Side chains at the interface of an antibody Fv and an ANTAR domain-containing protein

The binder covers a helical surface on an ANTAR domain-containing protein from Methylobacteriaceae. One stretch of this surface offers hydrophobic side chains flanked by charged ones, and another presents arginines, a histidine and a tyrosine. All structures and binding changes described here are computed predictions, not measurements.

Target sequence: MRAEQADHDIFEMLLRRTITESVIKGLDHGISGATDLVARLRHYARRARQEQLSPQTLQVIASARRLLGDRPGTRLAS

Starting Fv: VH: QVQLVQSGAEVKKPGASVKVSCKASGYTFTDYLMHWVRQAPGQGLEWMGYIYPGNGHTKYNEKFKGKATMTSDTSASTAYMELSSLRSDDTAVYYCARHLQHFGPLGYWGQGTTVTVSS VL: DIVMTQSPSTLSASVGDRVTITCKASQSILFYLAWYQQKPGKAPKLLISDASTLQSGVPSRFSGSGSGTEFTLTISSLQPDDFATYFCQQYRRFTATFGQGTKLEIK

Folding the sequences together gives this model.
């Protein structure tokens, strides 16, 4: 088994799981956590591009951002 | 309640092996990584590696490749770490630890297992 | 690999003092930084996640700050219960990397 690829697959799966759980909790508990979560998701998106994460992971991040009202390509104010 | 309960202290001679256990409860064992961290007397924390019990995948710190073997028994919700060809500088406390969530900081720790290697 | 360097290695202080422990990363870890407290014979206890988020049950005299490569743990008024060793840990990469620790001795 190629250890490096398997490590990346595990990391991506756990990242997707963490994002999914965080979004569900954010939606269940209202907006107060949503701003922090959006900032974290934008950060994950940048990391995902730099580390060339899978299309599936990019899609989960993009879907989570859209569900929370964060539009793609909009830059955060300083 | 998440709990990690480790096996008891071990005293071994050089050249022997030891298998430390970490029994997990209060969560779905196969959904989370289990990390192993060592601490030599008077020294800092040193990450050894992890196992993902969901499929048995392991990742080792290069320093411990060939020394440590991490396994799990999903039916017993128990992770194991075996140390082979023990030397006196393997004397340490060995911790199992789990992330607070699925990724991020290590929020749950076992009580530690002291392994003493002496002639 | 990311190297985490703590300073000082040992810190002596009196009850009531404000103390600061510094952790430096060899490259940016953004805000993916945790602080742990460890007392003799015990497992590490998570105090702060994401550089500044205080964990439930941790006294408010503890605070964390920083981002990128430099981070601090501050205890605003040192108490006898705070005698311990403190570790920082990064989790930006796939592996955990700990600082070497800071032993806080109370006079």
């Amino acid at each position: 088994m190629r250890a490096e690829q398997a490590d990346h697959d595990i990391f991506e799966m756990l990242l997707r799981r963490t994002i999914t759980e965080s979004v569900i909790k954010g939606l269940d508990h209202g907006i107060s956590g949503a701003t922090d979560l959006v900032a974290r998701l934008r950060h994950y998106a940048r990391r995902a591009r730099q580390e060339q994460l899978s299309p599936q992971t990019l899609q989960v991040i993009a879907s989570a951002r859209r569900l929370l009202g964060d539009r793609p390509g909009t830059r955060l104010a300083s | 309640q998440v709990q990690l309960v480790q096996s008891g202290a071990e005293v071994k001679k050089p050249g022997a092996s030891v298998k430390v256990s970490c029994k997990a409860s209060g969560y779905t064992f196969t959904d989370y990584l289990m990390h192993w961290v060592r601490q030599a007397p008077g020294q800092g924390l040193e990450w050894m590696g992890y196992i993902y019990p969901g499929n048995g995948h392991t990742k080792y710190n290069e320093k411990f490749k060939g020394k440590a073997t991490m396994t799990s028994d999903t039916s017993a919700s128990t992770a194991y770490m075996e140390l082979s060809s023990l030397r006196s500088d393997d004397t340490a406390v060995y911790y199992c630890a789990r992330h607070l969530q699925h990724f991020g900081p290590l929020g749950y720790w076992g009580q530690g297992t002291t392994v003493t290697v002496s002639s | 690999d990311i190297v985490m360097t703590q300073s000082p290695s040992t810190l002596s202080a009196s009850v009531g003092d404000r103390v600061t422990i510094t952790c430096k990363a060899s490259q940016s870890i953004l805000f993916y930084l945790a602080w742990y407290q460890q007392k003799p014979g015990k497992a590490p206890k998570l105090l702060i996640s994401d550089a500044s988020t205080l964990q439930s049950g941790v006294p408010s005299r503890f605070s964390g700050s920083g981002s990128g490569t430099e981070f601090t743990l501050t205890i605003s008024s040192l108490q006898p219960d705070d005698f311990a060793t403190y570790f920082c840990q990064q989790y930006r990469r796939f592996t955990a990397t700990f600082g070497q620790g800071t032993k806080l001795e109370i006079k």

Numbering runs sequentially along each chain. Binder residues are labelled VH or VL, and unlabelled residues belong to the target. Each variant is compared with the parent sequence, the best design up to that point.

We begin with VH F103Y in CDR-H3, where the phenylalanine rests against the target's Phe11. Modelled in the complex, this variant is seemingly a stronger binder, and it becomes the parent sequence. The tyrosine touches Phe11 and Leu14, makes a backbone hydrogen bond with Thr18, and hydrogen-bonds to Arg47. Its hydroxyl probably adds a polar attachment while the ring preserves the packing.

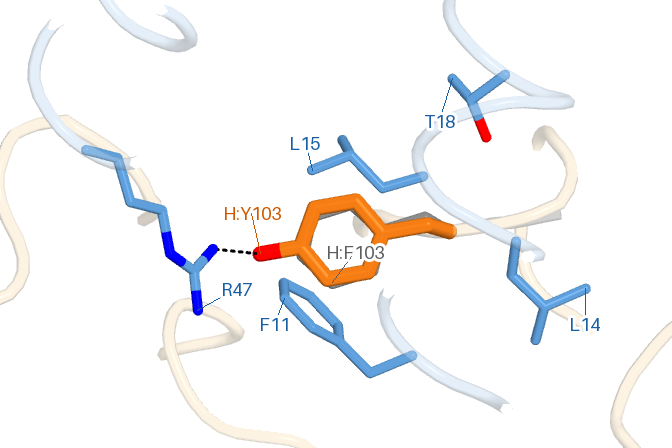
VH F103Y, with the old side chain gray, the new one orange, and target residues including Phe11, Leu14 and Arg47 blue. The close-ups each come from a single predicted structure, whose polar contacts are dashed; some don't hold up in repeat predictions, and the text doesn't count them.

Next, VH Y103F removes that hydroxyl, while VL R92Y replaces a CDR-L3 arginine that pairs with Glu51 and lies near Arg47. With both introduced, predicted affinity falls. VL Tyr92 leans on Arg47, but VH Phe103 cannot hydrogen-bond to it. The previous variant suggests that the missing hydroxyl contributes to the loss.

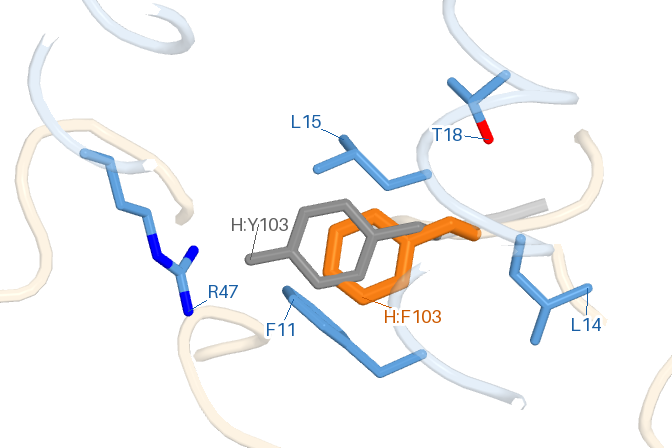
VH Y103F beside the target's Phe11, Leu14, Thr18 and Arg47.

VL F31L alters a CDR-L1 residue lying against His43. The modelled hold on the target is neither tighter nor looser. Leucine also reaches His43, so this contact apparently needs no aromatic ring.

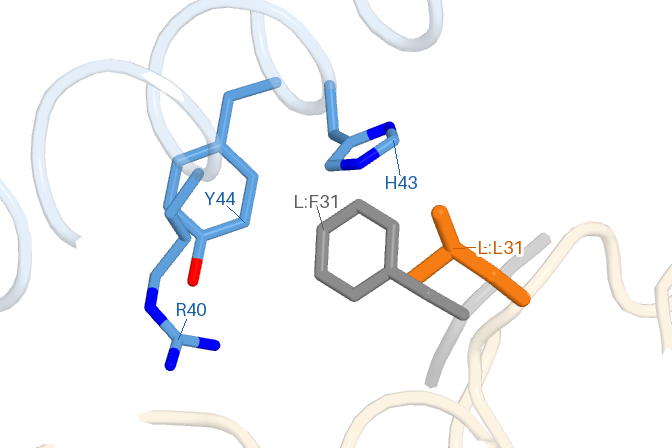
VL F31L with the target's Arg40, His43 and Tyr44.

VH Y103R replaces the tyrosine that spans Phe11, Leu14, Thr18 and Arg47. Were the binder to take it on, the expected result would be a large loss of binding. The complex can no longer be modelled reliably. A positive charge plausibly fits badly between hydrophobic residues and Arg47.

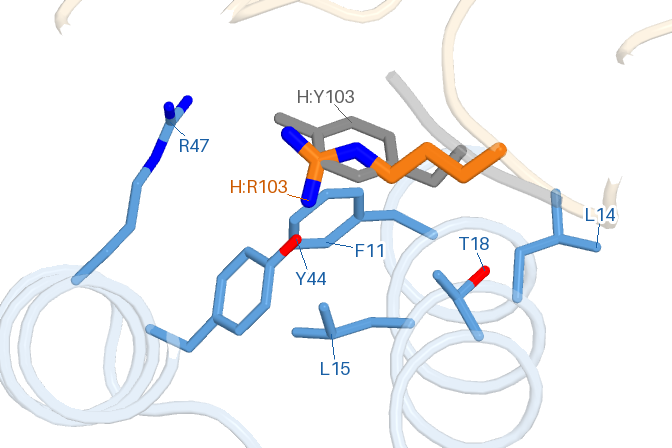
VH Y103R among the target's Phe11, Leu14, Tyr44 and Arg47.

VH Y103F, which gives up the hydroxyl facing Arg47, now comes with VL Y32M, at a ring lying against Tyr44 and Arg47. The predicted change in binding is a decrease. The binder's placement is uncertain, so contacts cannot tell us how the mutations share the cost.

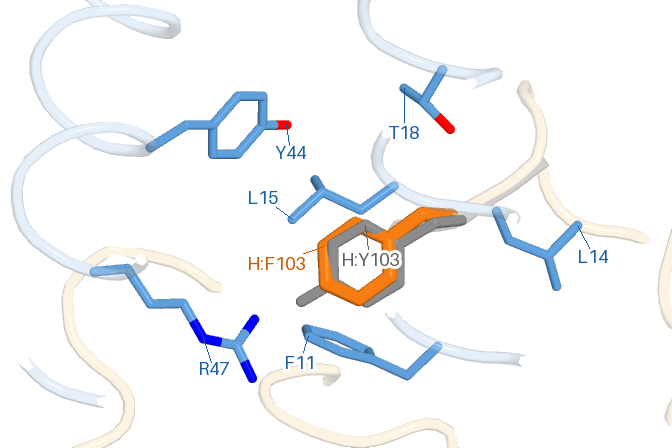
VH Y103F near the target's Phe11, Leu14, Tyr44 and Arg47.

VH D31P changes the CDR-H1 salt-bridge partner of Arg17, and VH H57D changes a CDR-H2 histidine that touches Ala6 and Ile10 and hydrogen-bonds to Asp7. The modelled variant appears to be a weaker binder. No dependable structure emerges, but a lost salt bridge and repulsion from Asp7 are both reasonable suspects.

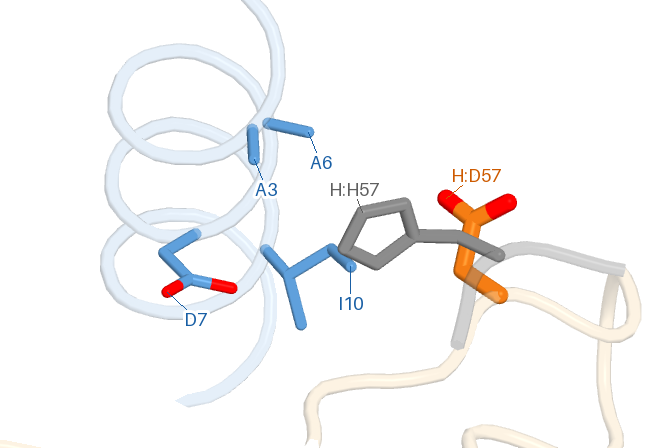
VH H57D with the target's Ala3, Ala6, Asp7 and Ile10.

VL F94N replaces a CDR-L3 ring that contacts Asp7 and Phe11. With it introduced, computed affinity holds steady. Asparagine still touches Phe11 and hydrogen-bonds to the backbone of Asp7, perhaps making up for its smaller surface. The parent sequence still carries only VH F103Y.

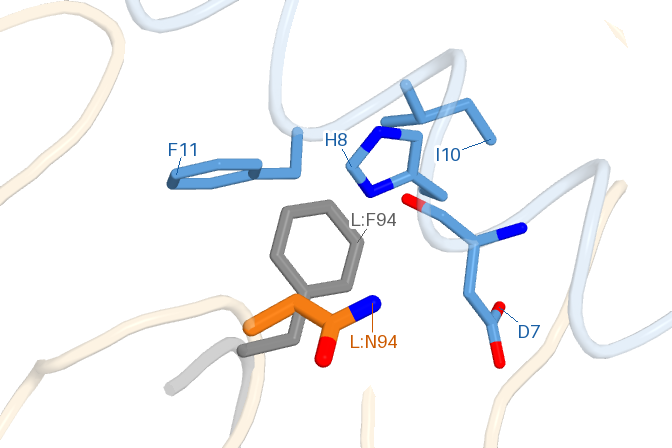
VL F94N beside the target's Asp7, His8, Ile10 and Phe11.

VH H57Y changes the histidine beside Ala6, Asp7 and Ile10, and VL R92T changes the arginine near Arg47 and Glu51. The predicted hold is far tighter, and both mutations enter the parent sequence. VH Tyr57 lies along Ala3, Ala6, Asp7 and Ile10 and hydrogen-bonds to the backbone of Ala3. VL Thr92 loses the Glu51 salt bridge but keeps a backbone hydrogen bond with Arg47, without bringing its own positive charge alongside. Broader packing or reduced repulsion could explain the gain, though VL Arg93 now sits near Arg47.

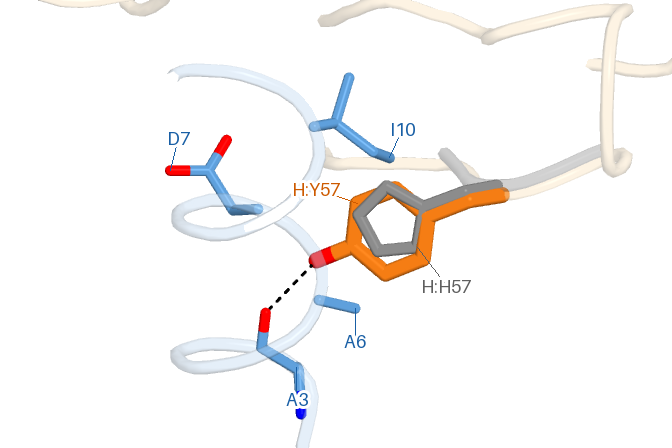
VH H57Y along the target's Ala3, Ala6, Asp7 and Ile10.

VL F31Y adds a hydroxyl to the ring touching His43. Were the binder to adopt it, we would expect essentially no change in binding. The His43 contact persists, as it does with leucine, suggesting a tolerant position.

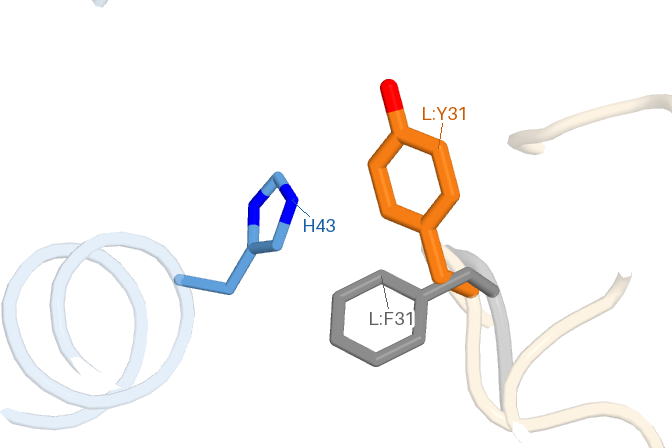
VL F31Y next to the target's His43.

VH Y57I replaces the tyrosine stretching from Ala3 to Ile10, and VH K59R replaces a lysine paired with Asp7. The computed change in binding is a large decrease. VH Arg59 keeps the salt bridge, whereas VH Ile57 touches only Ala6 and Ile10 and makes no hydrogen bond. This points toward the isoleucine, although neither mutation is tested alone.

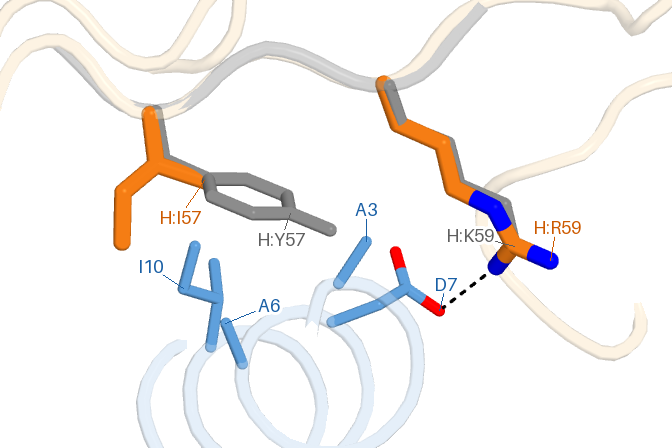
VH Y57I and VH K59R with the target's Ala3, Ala6, Asp7 and Ile10.

VH D31Y removes the acid paired with Arg17, while VH Y57D puts an acid in place of the ring against Asp7. In the model, this variant seems a far weaker binder, with no trustworthy placement on the target. Both variants containing VH Asp57 lose ground, consistent with repulsion from Asp7, but both also alter VH Asp31.

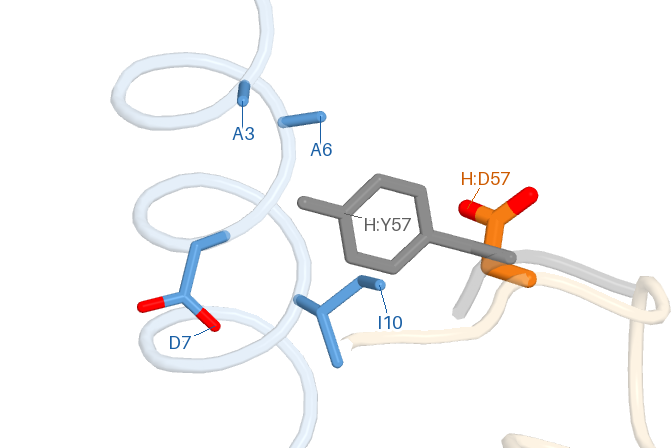
VH Y57D near the target's Ala3, Ala6, Asp7 and Ile10.

VL L30S changes a leucine with no stable target contact, and VL F94L changes a ring now resting on Ile10, Phe11 and Leu14. With the pair introduced, predicted affinity rises, and both join the parent sequence. VL Leu94 keeps those hydrophobic partners, and VL Ser30 only grazes His43. Elsewhere, VL Tyr32 gains hydrogen bonds to His43 and Arg47, while VH Asp31 loses its salt bridge. The benefit may come from neighbours settling differently, and it cannot be assigned to either mutation.

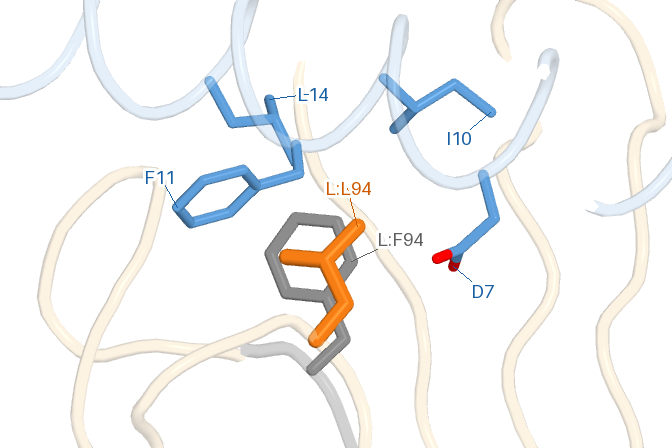
VL F94L against the target's Ile10, Phe11 and Leu14.

VH Y32F alters a residue that brushes Glu21, and VL T92P alters one with a backbone hydrogen bond to Arg47. The modelled grip stays about the same. VH Phe32 makes no lasting contact, and VL Pro92 retains the backbone bond, which apparently does not depend on threonine's side chain.

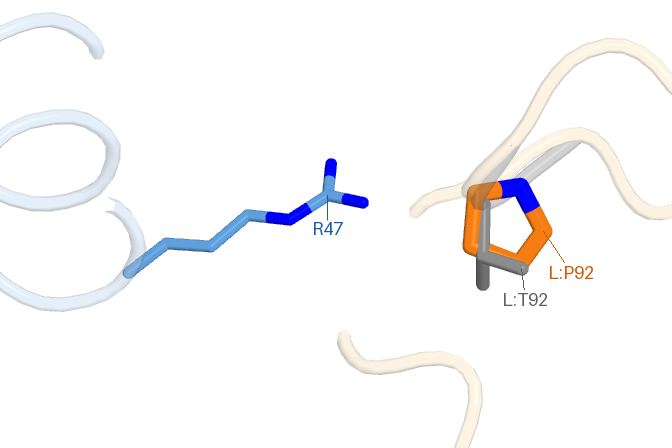
VL T92P beside the target's Arg47.

VH D31Q changes a residue with a backbone bond to Arg17, and VH Y103T removes the ring that touches Phe11, Leu14 and Leu15 and bonds to Arg47. Were both adopted, predicted binding would be much the same. VH Gln31 keeps its backbone bond and packs against Arg17. VH Thr103 loses Leu15 and Arg47 but retains Phe11 and Leu14 and adds a hydrogen bond to Thr18, while VH His102 engages Glu21. The new contacts may offset the lost ones, so tyrosine seems replaceable in this setting.

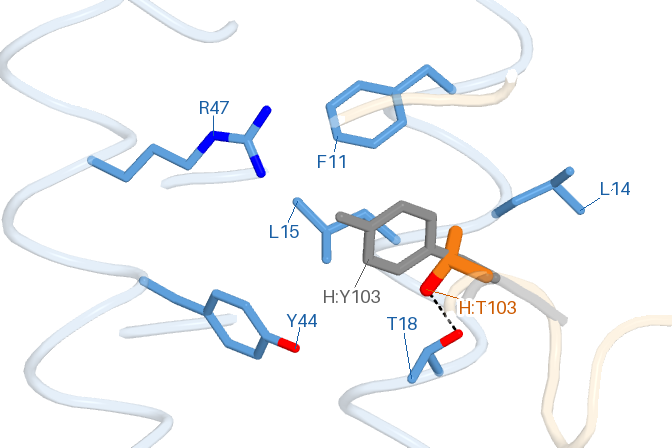
VH Y103T among the target's Phe11, Leu14, Thr18 and Arg47.

VH N55F and VL S30N change residues that skim Ile10 and His43, respectively. The computed change in binding is negligible. VH Phe55 meets Met13 and VL Asn30 settles against His43, but these added contacts bring no evident benefit.

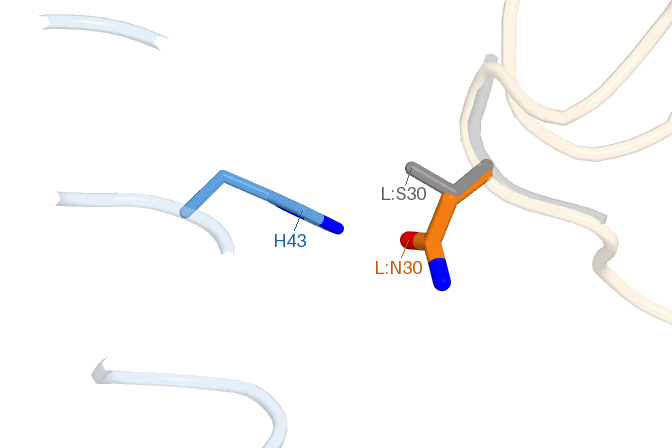
VL S30N next to the target's His43.

VH Y32W enlarges the residue brushing Glu21. It comes with VL R93T, at an arginine that bonds to His8, touches Phe11, pairs with Glu51 and lies near Arg47. The modelled variant is seemingly no different as a binder. VH Trp32 remains marginal, and VL Thr93 scarcely reaches Phe11 and Arg47. Relief of repulsion from Arg47 may balance the lost attractions.

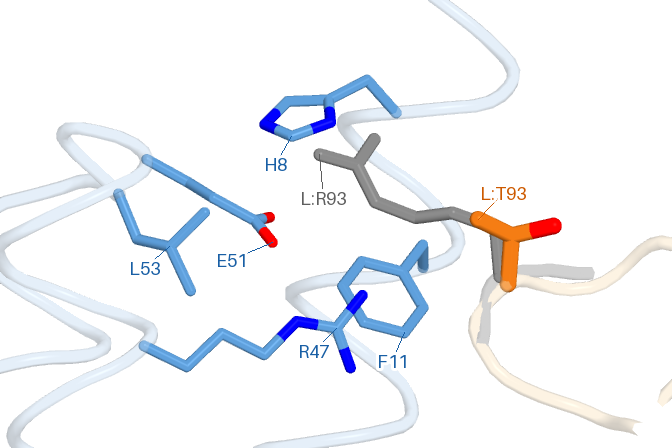
VL R93T with the target's His8, Phe11, Arg47 and Glu51.

VH Y57H restores histidine where tyrosine covers Ala3, Ala6, Asp7 and Ile10. With it introduced, predicted affinity holds steady. Histidine touches Ile10 and hydrogen-bonds to Asp7, so either polar ring appears to serve. This hints that VL R92T supplies much of the gain seen when it accompanies VH H57Y, although the parent sequence has changed since then.

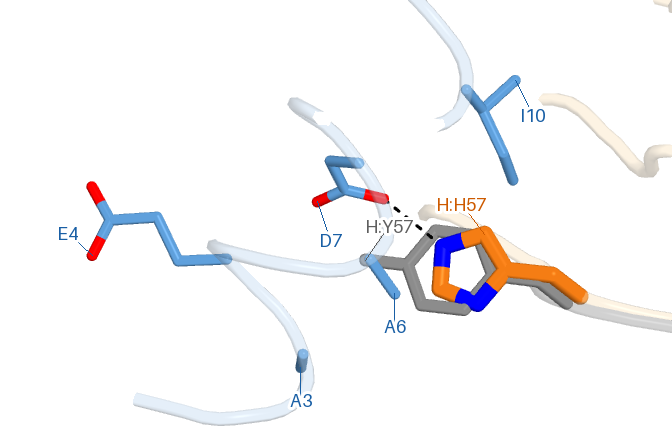
VH Y57H along the target's Ala3, Ala6, Asp7 and Ile10.

The best design overall carries VH H57Y and F103Y with VL L30S, R92T and F94L, and it is predicted to bind far better than the starting Fv.

Its sequence: VH: QVQLVQSGAEVKKPGASVKVSCKASGYTFTDYLMHWVRQAPGQGLEWMGYIYPGNGYTKYNEKFKGKATMTSDTSASTAYMELSSLRSDDTAVYYCARHLQHYGPLGYWGQGTTVTVSS VL: DIVMTQSPSTLSASVGDRVTITCKASQSISFYLAWYQQKPGKAPKLLISDASTLQSGVPSRFSGSGSGTEFTLTISSLQPDDFATYFCQQYTRLTATFGQGTKLEIK

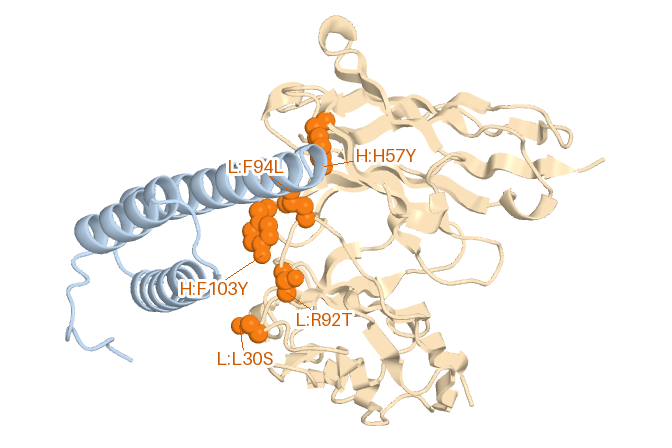
The whole final complex, with the target pale blue, the binder pale orange, and side chains that differ from the start as orange spheres.

Against this target, the predictions favor covering Ile10, Phe11 and Leu14 with uncharged side chains. VH position 103 does best with packing plus a hydroxyl, from tyrosine or, alongside VH D31Q, threonine. VH position 57 suits a ring that can hydrogen-bond, either tyrosine or histidine. Leucine serves at VL position 94, and a small neutral residue at VL position 92. Around these, the best model has VH Tyr50 and VH Lys59 holding Asp7, VL Tyr32 engaging His43, Tyr44 and Arg47, and VL Asp50 pairing with Arg40, though no variant tests these contacts alone.

VL positions 31 and 93 and VH positions 32 and 55 tolerate the substitutions tried. The predictions disfavor arginine at VH position 103, and phenylalanine there to a lesser degree. On the evidence of paired mutations, they also argue against aspartate or isoleucine at VH position 57.